Mutations in a minibinder modelled against ribonuclease VapC

The starting design is a 65-residue minibinder that lays two helices, and the loop between them, against a largely helical surface of ribonuclease VapC from Neisseriaceae. Nothing here is measured in a laboratory: every structure and every effect comes from computational prediction.

Target sequence: MKYLLDTNTISHIFKKNPIATAHLVNQPREHIAVSSVAFAEICYGLAKKPEATTLQRTAQLFFQQVQILPFNQDIAQSYGTFRAHLEKTGKNLSPLDMMIAAHADSLGLILVSNDQAFHQIDGLQVVDWTIAV

Starting design: MSDRERLVRAFDRALEREDLSREDKLGVAVFASILLGEEIEELPEEEAEELRARLRRWVERFRRQ

Predicted structure:
């Protein structure tokens, strides 16, 4: 595994963003991971729109082809340390964004996000798939 | 160039890569069929048939054997 996708990146792919989609389809599926936290956010968005049949089918196929990584006990412990350190530096991220960032950091994965707030986190590798290489 | 045309090019380029497995390419082709399939209904008949034929060729190319 190499990349952990955030919720916004997945949404761009579902909305047929050609740049984000090109980045995705050029990766072996074994390189692509999604935190169970981001998956929960997508599941909530899908539950709010049960009549969006194409979106439902797109999500179903996408998640069948990528790895959903559990936010397990080890990741939760790493998150606690990660968040405590980040708060000492005065950084403001949502709790869900902190969970996703800590998940990527704990596993040594590259976080895929267009949110510039993640660039202020030391040691976290971040790439933006809304930008063409 | 339209977003649909950019997507078609992105899928086509991915399916030609030699460093992706056959299984990965089948996944790409199936994903393309879902992502682009709804838009077929909004296209003029000639373009719709061309896109249908392309999606079918992609999937069949990487099915078993």
């Amino acid at each position: 595994m190499k990349y952990l996708l955030d919720t916004n990146t997945i949404s761009h792919i579902f909305k047929k963003n050609p740049i984000a989609t090109a980045h995705l389809v050029n990766q072996p599926r074994e390189h692509i991971a999604v935190s169970s936290v981001a998956f929960a956010e997508i599941c909530y968005g899908l539950a709010k729109k049960p009549e969006a049949t194409t979106l439902q089918r797109t999500a179903q196929l996408f998640f069948q082809q990528v790895q959903i990584l559990p936010f397990n006990q080890d990741i939760a412990q790493s998150y606690g340390t990660f968040r405590a350190h980040l708060e000492k530096t005065g950084k403001n991220l949502s709790p869900l964004d902190m969970m996703i960032a800590a998940h990527a950091d704990s596993l040594g994965l590259i976080l895929v996000s267009n949110d510039q707030a993640f660039h202020q986190i030391d040691g976290l590798q971040v790439v933006d798939w809304t930008i063409a290489v | 160039m339209s977003d649909r045309e950019r997507l078609v090019r992105a899928f086509d380029r991915a399916l030609e890569r030699e460093d992706l497995s056959r299984e990965d390419k089948l996944g790409v082709a199936v994903f393309a069929s879902i992502l682009l399939g709804e838009e077929i209904e909004e296209l003029p008949e000639e373009e719709a048939e061309e896109l249908r034929a392309r999606l079918r060729r992609w999937v069949e190319r990487f099915r078993r054997q």

The binder's first helix runs along the target's Pro18, Thr21, Ala22 and Val25. Its second helix rests against the target's Ile13, Thr58 and Leu61, with polar contacts to the Arg29 backbone at one end and to Lys16 and Thr54 at the other. Mutations always refer to binder residues, and each mutant is compared with the baseline, the best design up to that point.

The Leu20→Trp mutant is expected to be a much weaker binder. Leu20 lies in the binder's loop, against the target's Pro28, and with tryptophan there the calculation finds no reliable placement for the binder. The large, rigid indole may be hard to accommodate where the two loops meet.

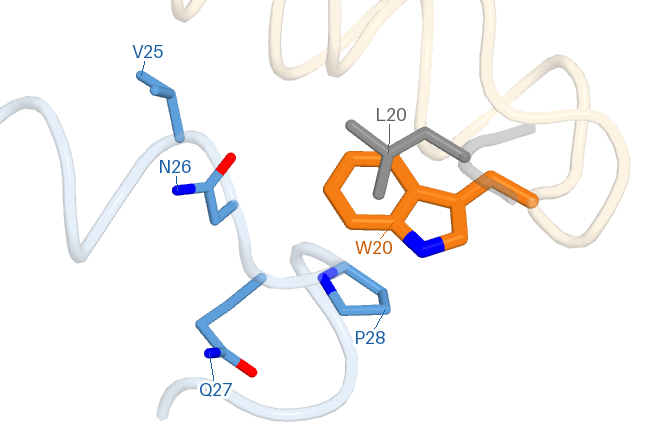
Leu20→Trp beside the target's Val25, Asn26, Gln27 and Pro28, with the old side chain in gray, the new one in orange and target residues in blue. These views use one predicted model apiece and draw its polar contacts as dashes; the text goes by what most predictions agree on, which may be fewer bonds.

Phe31→Leu is predicted to diminish binding sharply. From the second helix, Phe31 reaches the target's Ile13 and Thr58, whereas the mutant has no convincing docked position. Leucine is also hydrophobic, so the loss suggests that the size or flat shape of the ring matters.

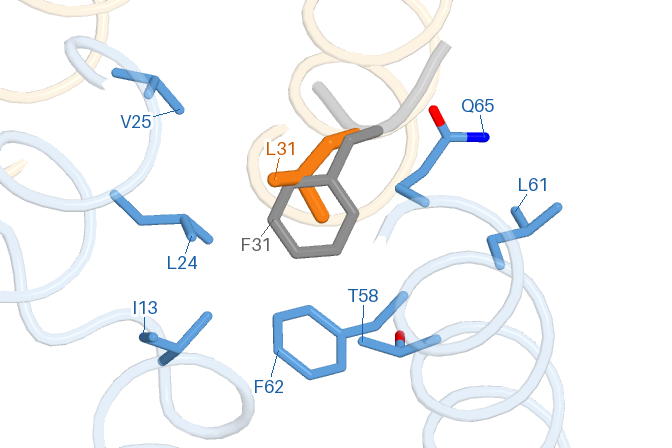
Phe31→Leu among the target's Ile13, Leu24, Thr58, Leu61 and Phe62.

Glu38→Ala gives a large predicted loss. Glu38, toward the end of the second helix, lies against the target's Thr54 and hydrogen-bonds to it. Alanine has neither the reach nor the polar group to do this, which may be why the modelled complex becomes uncertain.

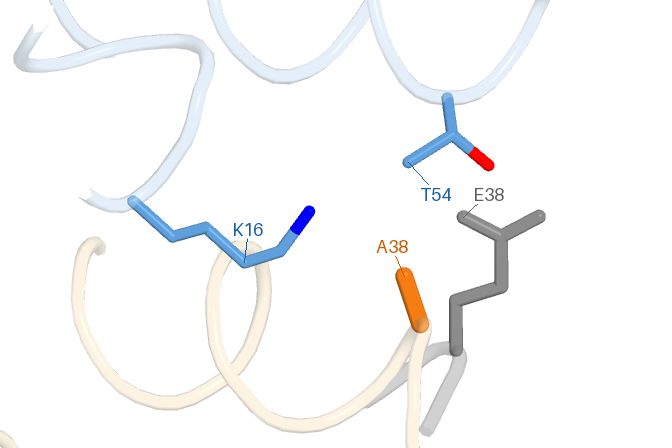
Glu38→Ala near the target's Lys16 and Thr54.

Together, Phe31→Met and Glu38→Gln are strongly disfavored by the calculation. Methionine replaces the ring beside the target's Ile13 with a flexible chain, while glutamine keeps hydrogen-bonding capacity but gives up the charge beside Thr54. No dependable binding arrangement emerges, and the effect cannot be divided between the two mutations.

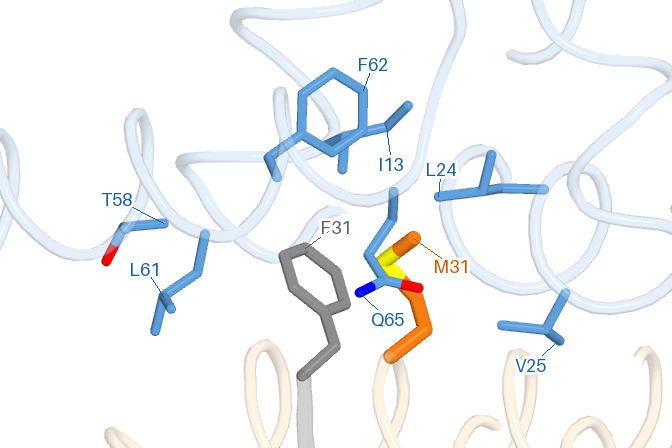
Phe31→Met among the target's Ile13, Leu24, Thr58 and Leu61.

With Glu38→Leu, the design is predicted to bind far more weakly. Leucine restores some of the bulk that alanine lacks, but cannot hydrogen-bond to the target's Thr54, and the binder's position is again unresolved. The site appears to need the carboxylate as well as something to fill the space.

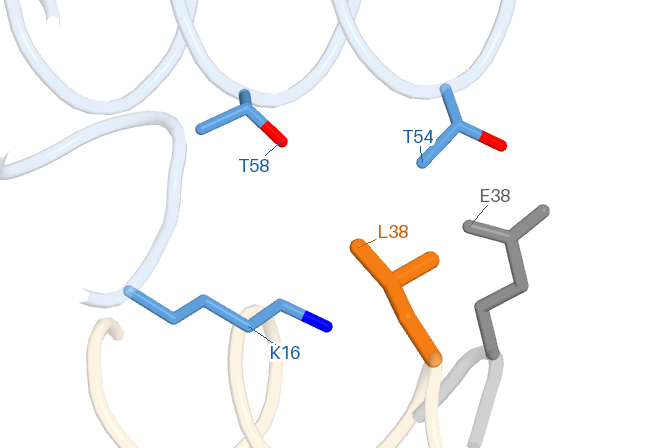
Glu38→Leu near the target's Lys16, Thr54 and Thr58.

Ala10→Pro also brings a large predicted loss. Ala10 faces the target's Ala22 from the first helix. Proline keeps that contact and adds Pro18, but the binder shifts, and its Asp3, Arg6 and Leu7 all come away from Pro18. The binder's Arg17 gains hydrogen bonds to the target's Asn26, while its Asp24 approaches the like-charged Glu30 of the target. Proline lacks a backbone amide hydrogen and probably distorts the helix.

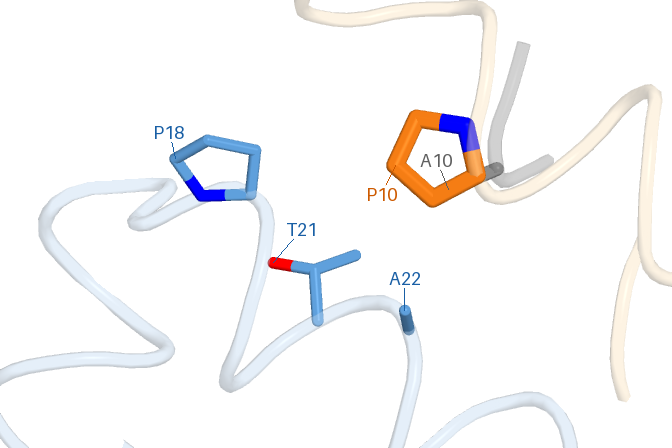
Ala10→Pro beside the target's Pro18, Thr21 and Ala22.

The Ala14→Ser mutant is expected to be a weaker binder. Like alanine, serine touches the target's Val25 from the first helix, and it adds a hydrogen bond to that residue's backbone. The new bond may not repay the cost of stripping water from a hydroxyl, or serine's lower preference for helices.

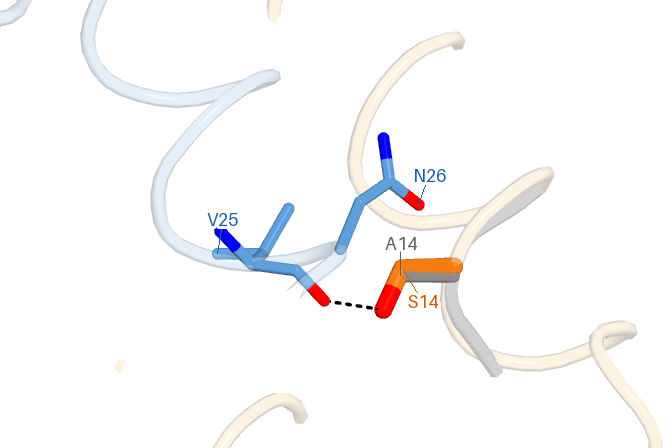
Ala14→Ser beside the target's Val25 and Asn26.

The pairing of Arg9→Ala with Leu35→Met is predicted to boost binding, and becomes the baseline. Position 9, in the first helix, makes no lasting target contact with either side chain. In the second helix, Met35 retains leucine's packing and backbone hydrogen bond with the target's Lys16 and also reaches Thr21. The longer, flexible side chain may fit better and alanine may steady its helix, but neither mutation is tested alone.

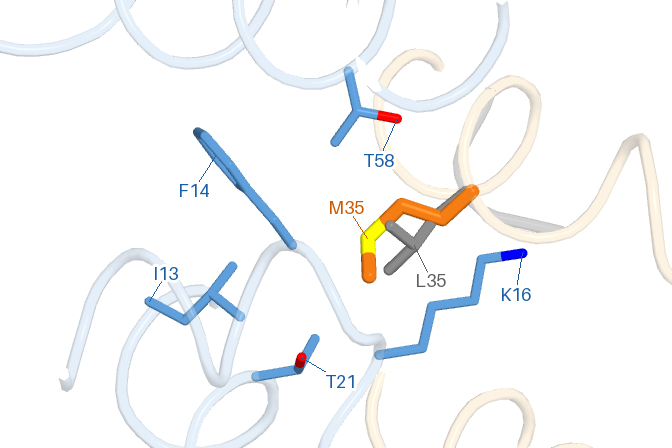
Leu35→Met among the target's Ile13, Phe14, Lys16, Thr21 and Thr58.

Leu7→Tyr is heavily disfavored by the calculation. Tyrosine touches the same target residues from the first helix as leucine does: Lys16, Pro18 and Thr21. Elsewhere, the binder's Glu23 gains a salt bridge to Arg29 and its Met35 reaches Phe14 and Thr58, but its Asp3 leaves Pro18 and its Phe31 loses Leu24 and Thr58. A differently shaped side chain here seems to unsettle the packing of the important aromatic ring.

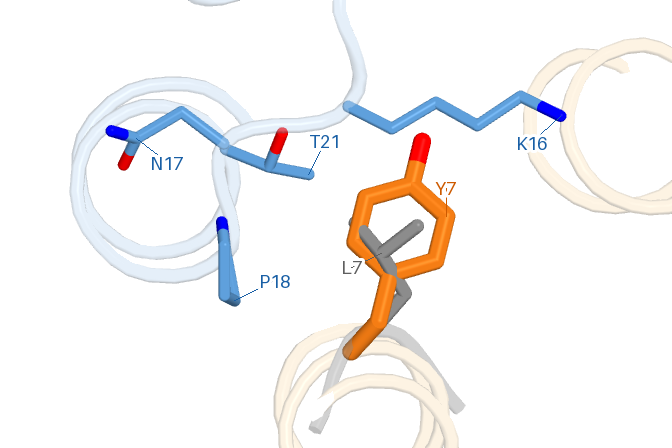
Leu7→Tyr beside the target's Lys16, Asn17, Pro18 and Thr21.

Asp3→Thr leaves predicted binding essentially unchanged, and the baseline stands. Both side chains touch the target's Pro18 from the start of the first helix, so this peripheral contact seems not to need a negative charge.

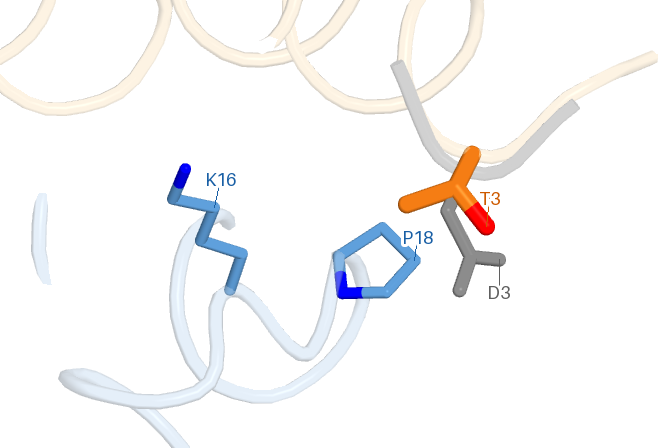
Asp3→Thr near the target's Lys16 and Pro18.

The Phe31→Ile mutant is predicted to bind much more weakly. In the current baseline, Phe31 is surrounded by the target's Ile13, Leu24, Thr58 and Leu61. With isoleucine the binder has no well-defined seat, which again suggests that an aliphatic side chain cannot fill this pocket as the ring does.

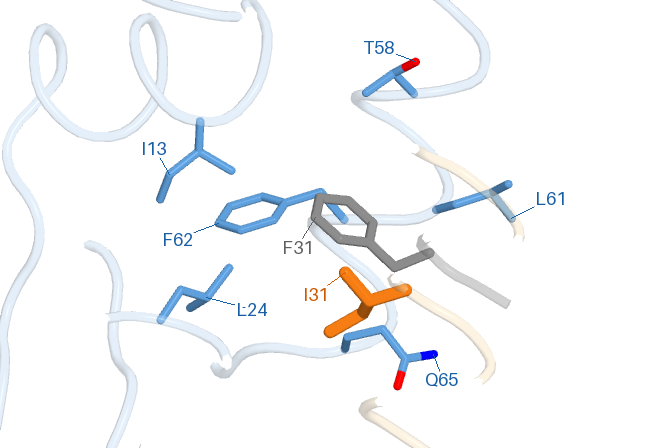
Phe31→Ile among the target's Ile13, Leu24, Thr58 and Leu61.

Combining Leu7→Ile with Phe31→Ile produces a large predicted loss. The mutant alters both the contact with the target's Lys16, Pro18 and Thr21 and the pocket around Ile13, and cannot be placed with confidence. Since Phe31→Ile does this by itself, the result says little about position 7.

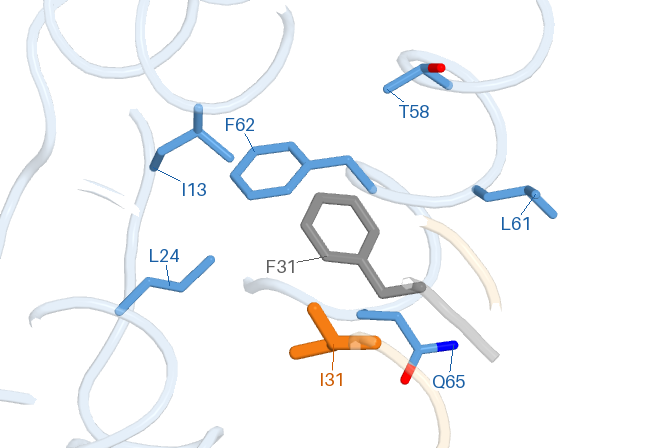
Phe31→Ile in the double mutant, with the target's Ile13, Leu24, Thr58 and Leu61.

Val28→Thr is favored by the calculation and is carried into the baseline. Threonine has nearly the shape of valine, so it keeps the second helix's contact with the target's Val25 while adding a hydrogen bond to Arg29. Nearby, the binder's Asp24 now packs against Arg29, and its Arg17 exchanges packing for a hydrogen bond with Asn26, although Met35 loses Thr21. The benefit plausibly comes from supplying a polar partner without sacrificing the fit.

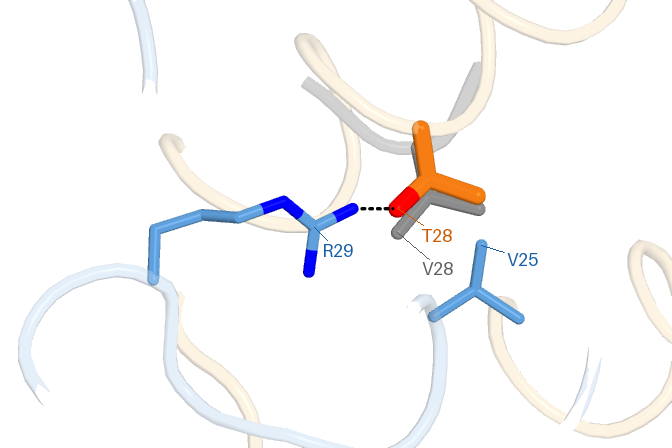
Val28→Thr beside the target's Val25 and Arg29.

A mutant carrying Ala10→Ser and Ala14→Pro is expected to be a far weaker binder. The two alanines face the target's Ala22 and Val25, and without them no credible complex is obtained. Both replacements suit a helix less well than alanine, proline especially, but their contributions cannot be separated.

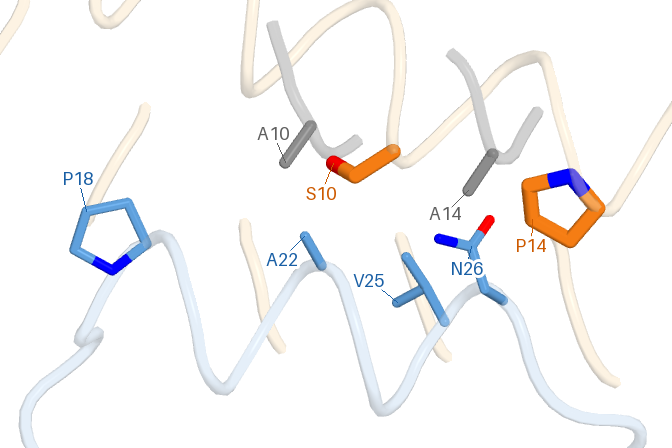
Ala10→Ser and Ala14→Pro along the target's Pro18, Ala22, Val25 and Asn26.

On its own, Leu7→Ile is predicted to diminish binding greatly. Leucine now touches the target's Pro18 and Thr21, whereas isoleucine touches Lys16 and Pro18. The binder's Met35 regains Thr21, but its Glu39 loses the salt bridge to Lys16. As the two side chains are isomers, this position appears sensitive to shape even when size is unchanged.

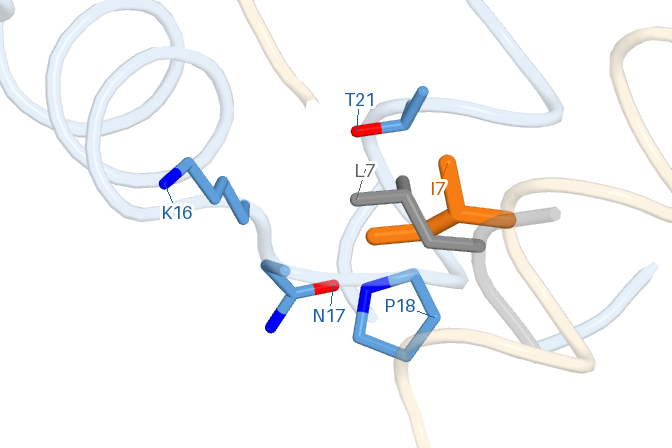
Leu7→Ile beside the target's Lys16, Asn17, Pro18 and Thr21.

With Phe11→Leu, the design is predicted to bind much more weakly. Phe11 spans the target's Thr21 and Val25 from the first helix, but leucine reaches only Val25, and the salt bridge from the binder's Glu39 to Lys16 also disappears. The broad ring is probably needed to cover both turns of the target helix.

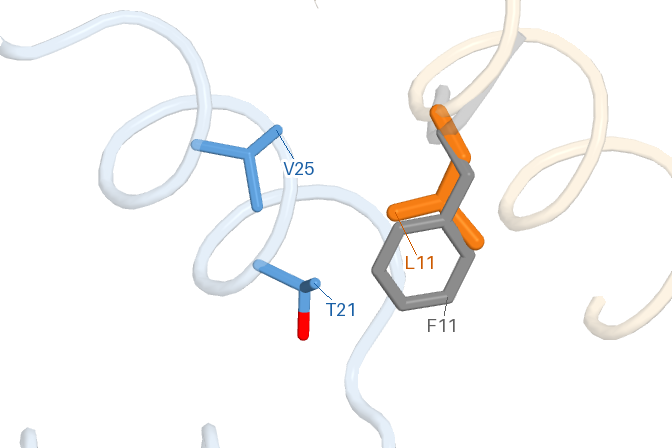
Phe11→Leu beside the target's Thr21 and Val25.

Ala10→Phe is strongly disfavored by the calculation. The ring keeps alanine's contact with the target's Ala22 and adds Pro18 and Ile19, so the contacts alone do not explain the result. The helices may simply sit best with a small, helix-forming residue between them.

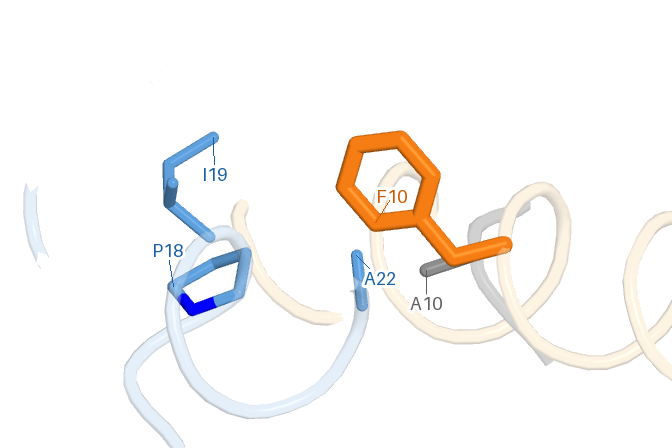
Ala10→Phe beside the target's Pro18, Ile19 and Ala22.

Asp3→Gln together with Arg13→Glu is about neutral for predicted binding, and is not retained. Glutamine still touches the target's Pro18, while position 13, further along the first helix, has no persistent target contact with either charge.

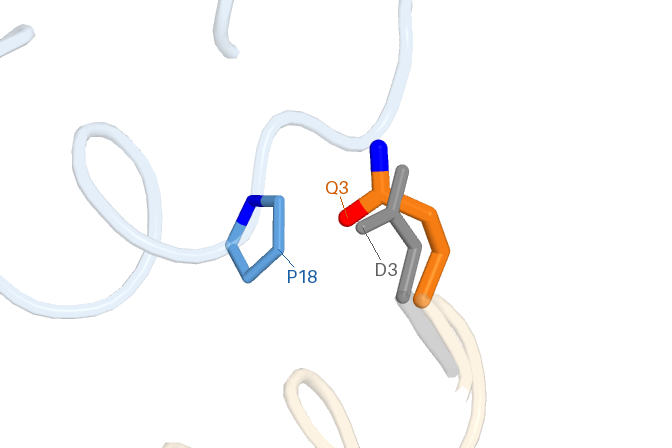
Asp3→Gln beside the target's Pro18.

The best design overall carries Arg9→Ala, Val28→Thr and Leu35→Met. It is predicted to bind much more tightly than the starting design, and its interface is modelled with confidence.

Final design: MSDRERLVAAFDRALEREDLSREDKLGTAVFASIMLGEEIEELPEEEAEELRARLRRWVERFRRQ

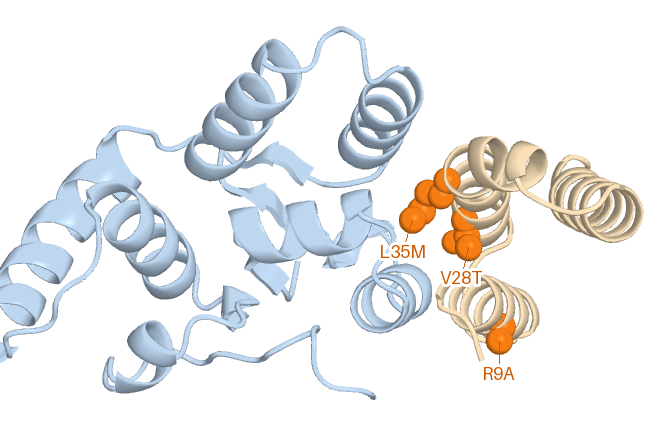
The final complex, with the target in pale blue, the binder in pale orange and the side chains that differ from the start as orange spheres.

Against this target, the predictions favor a closely fitted hydrophobic center on the binder: Phe31 in the pocket formed by the target's Ile13, Leu24, Thr58 and Leu61, Phe11 across Thr21 and Val25, and Leu7 against Pro18 and Thr21. They favor small alanines at binder positions 10 and 14, leucine over tryptophan at 20, and Met35 beside the target's Lys16, at least in company with Ala9. Around this center, they favor the binder's Glu38 bonded to Thr54 and its Thr28 bonded to Arg29. The salt bridge from the binder's Glu39 to Lys16 may also matter, though it is never tested directly, while binder positions 3 and 13 appear tolerant.

The calculations argue against trading either interface phenylalanine for an aliphatic residue, reshaping Leu7, making position 38 nonpolar, or placing proline in the first helix. Added contacts are no assurance of a predicted gain, as Ser14 and Phe10 show; a new hydrogen bond seems most useful when the side chain that makes it preserves the existing shape.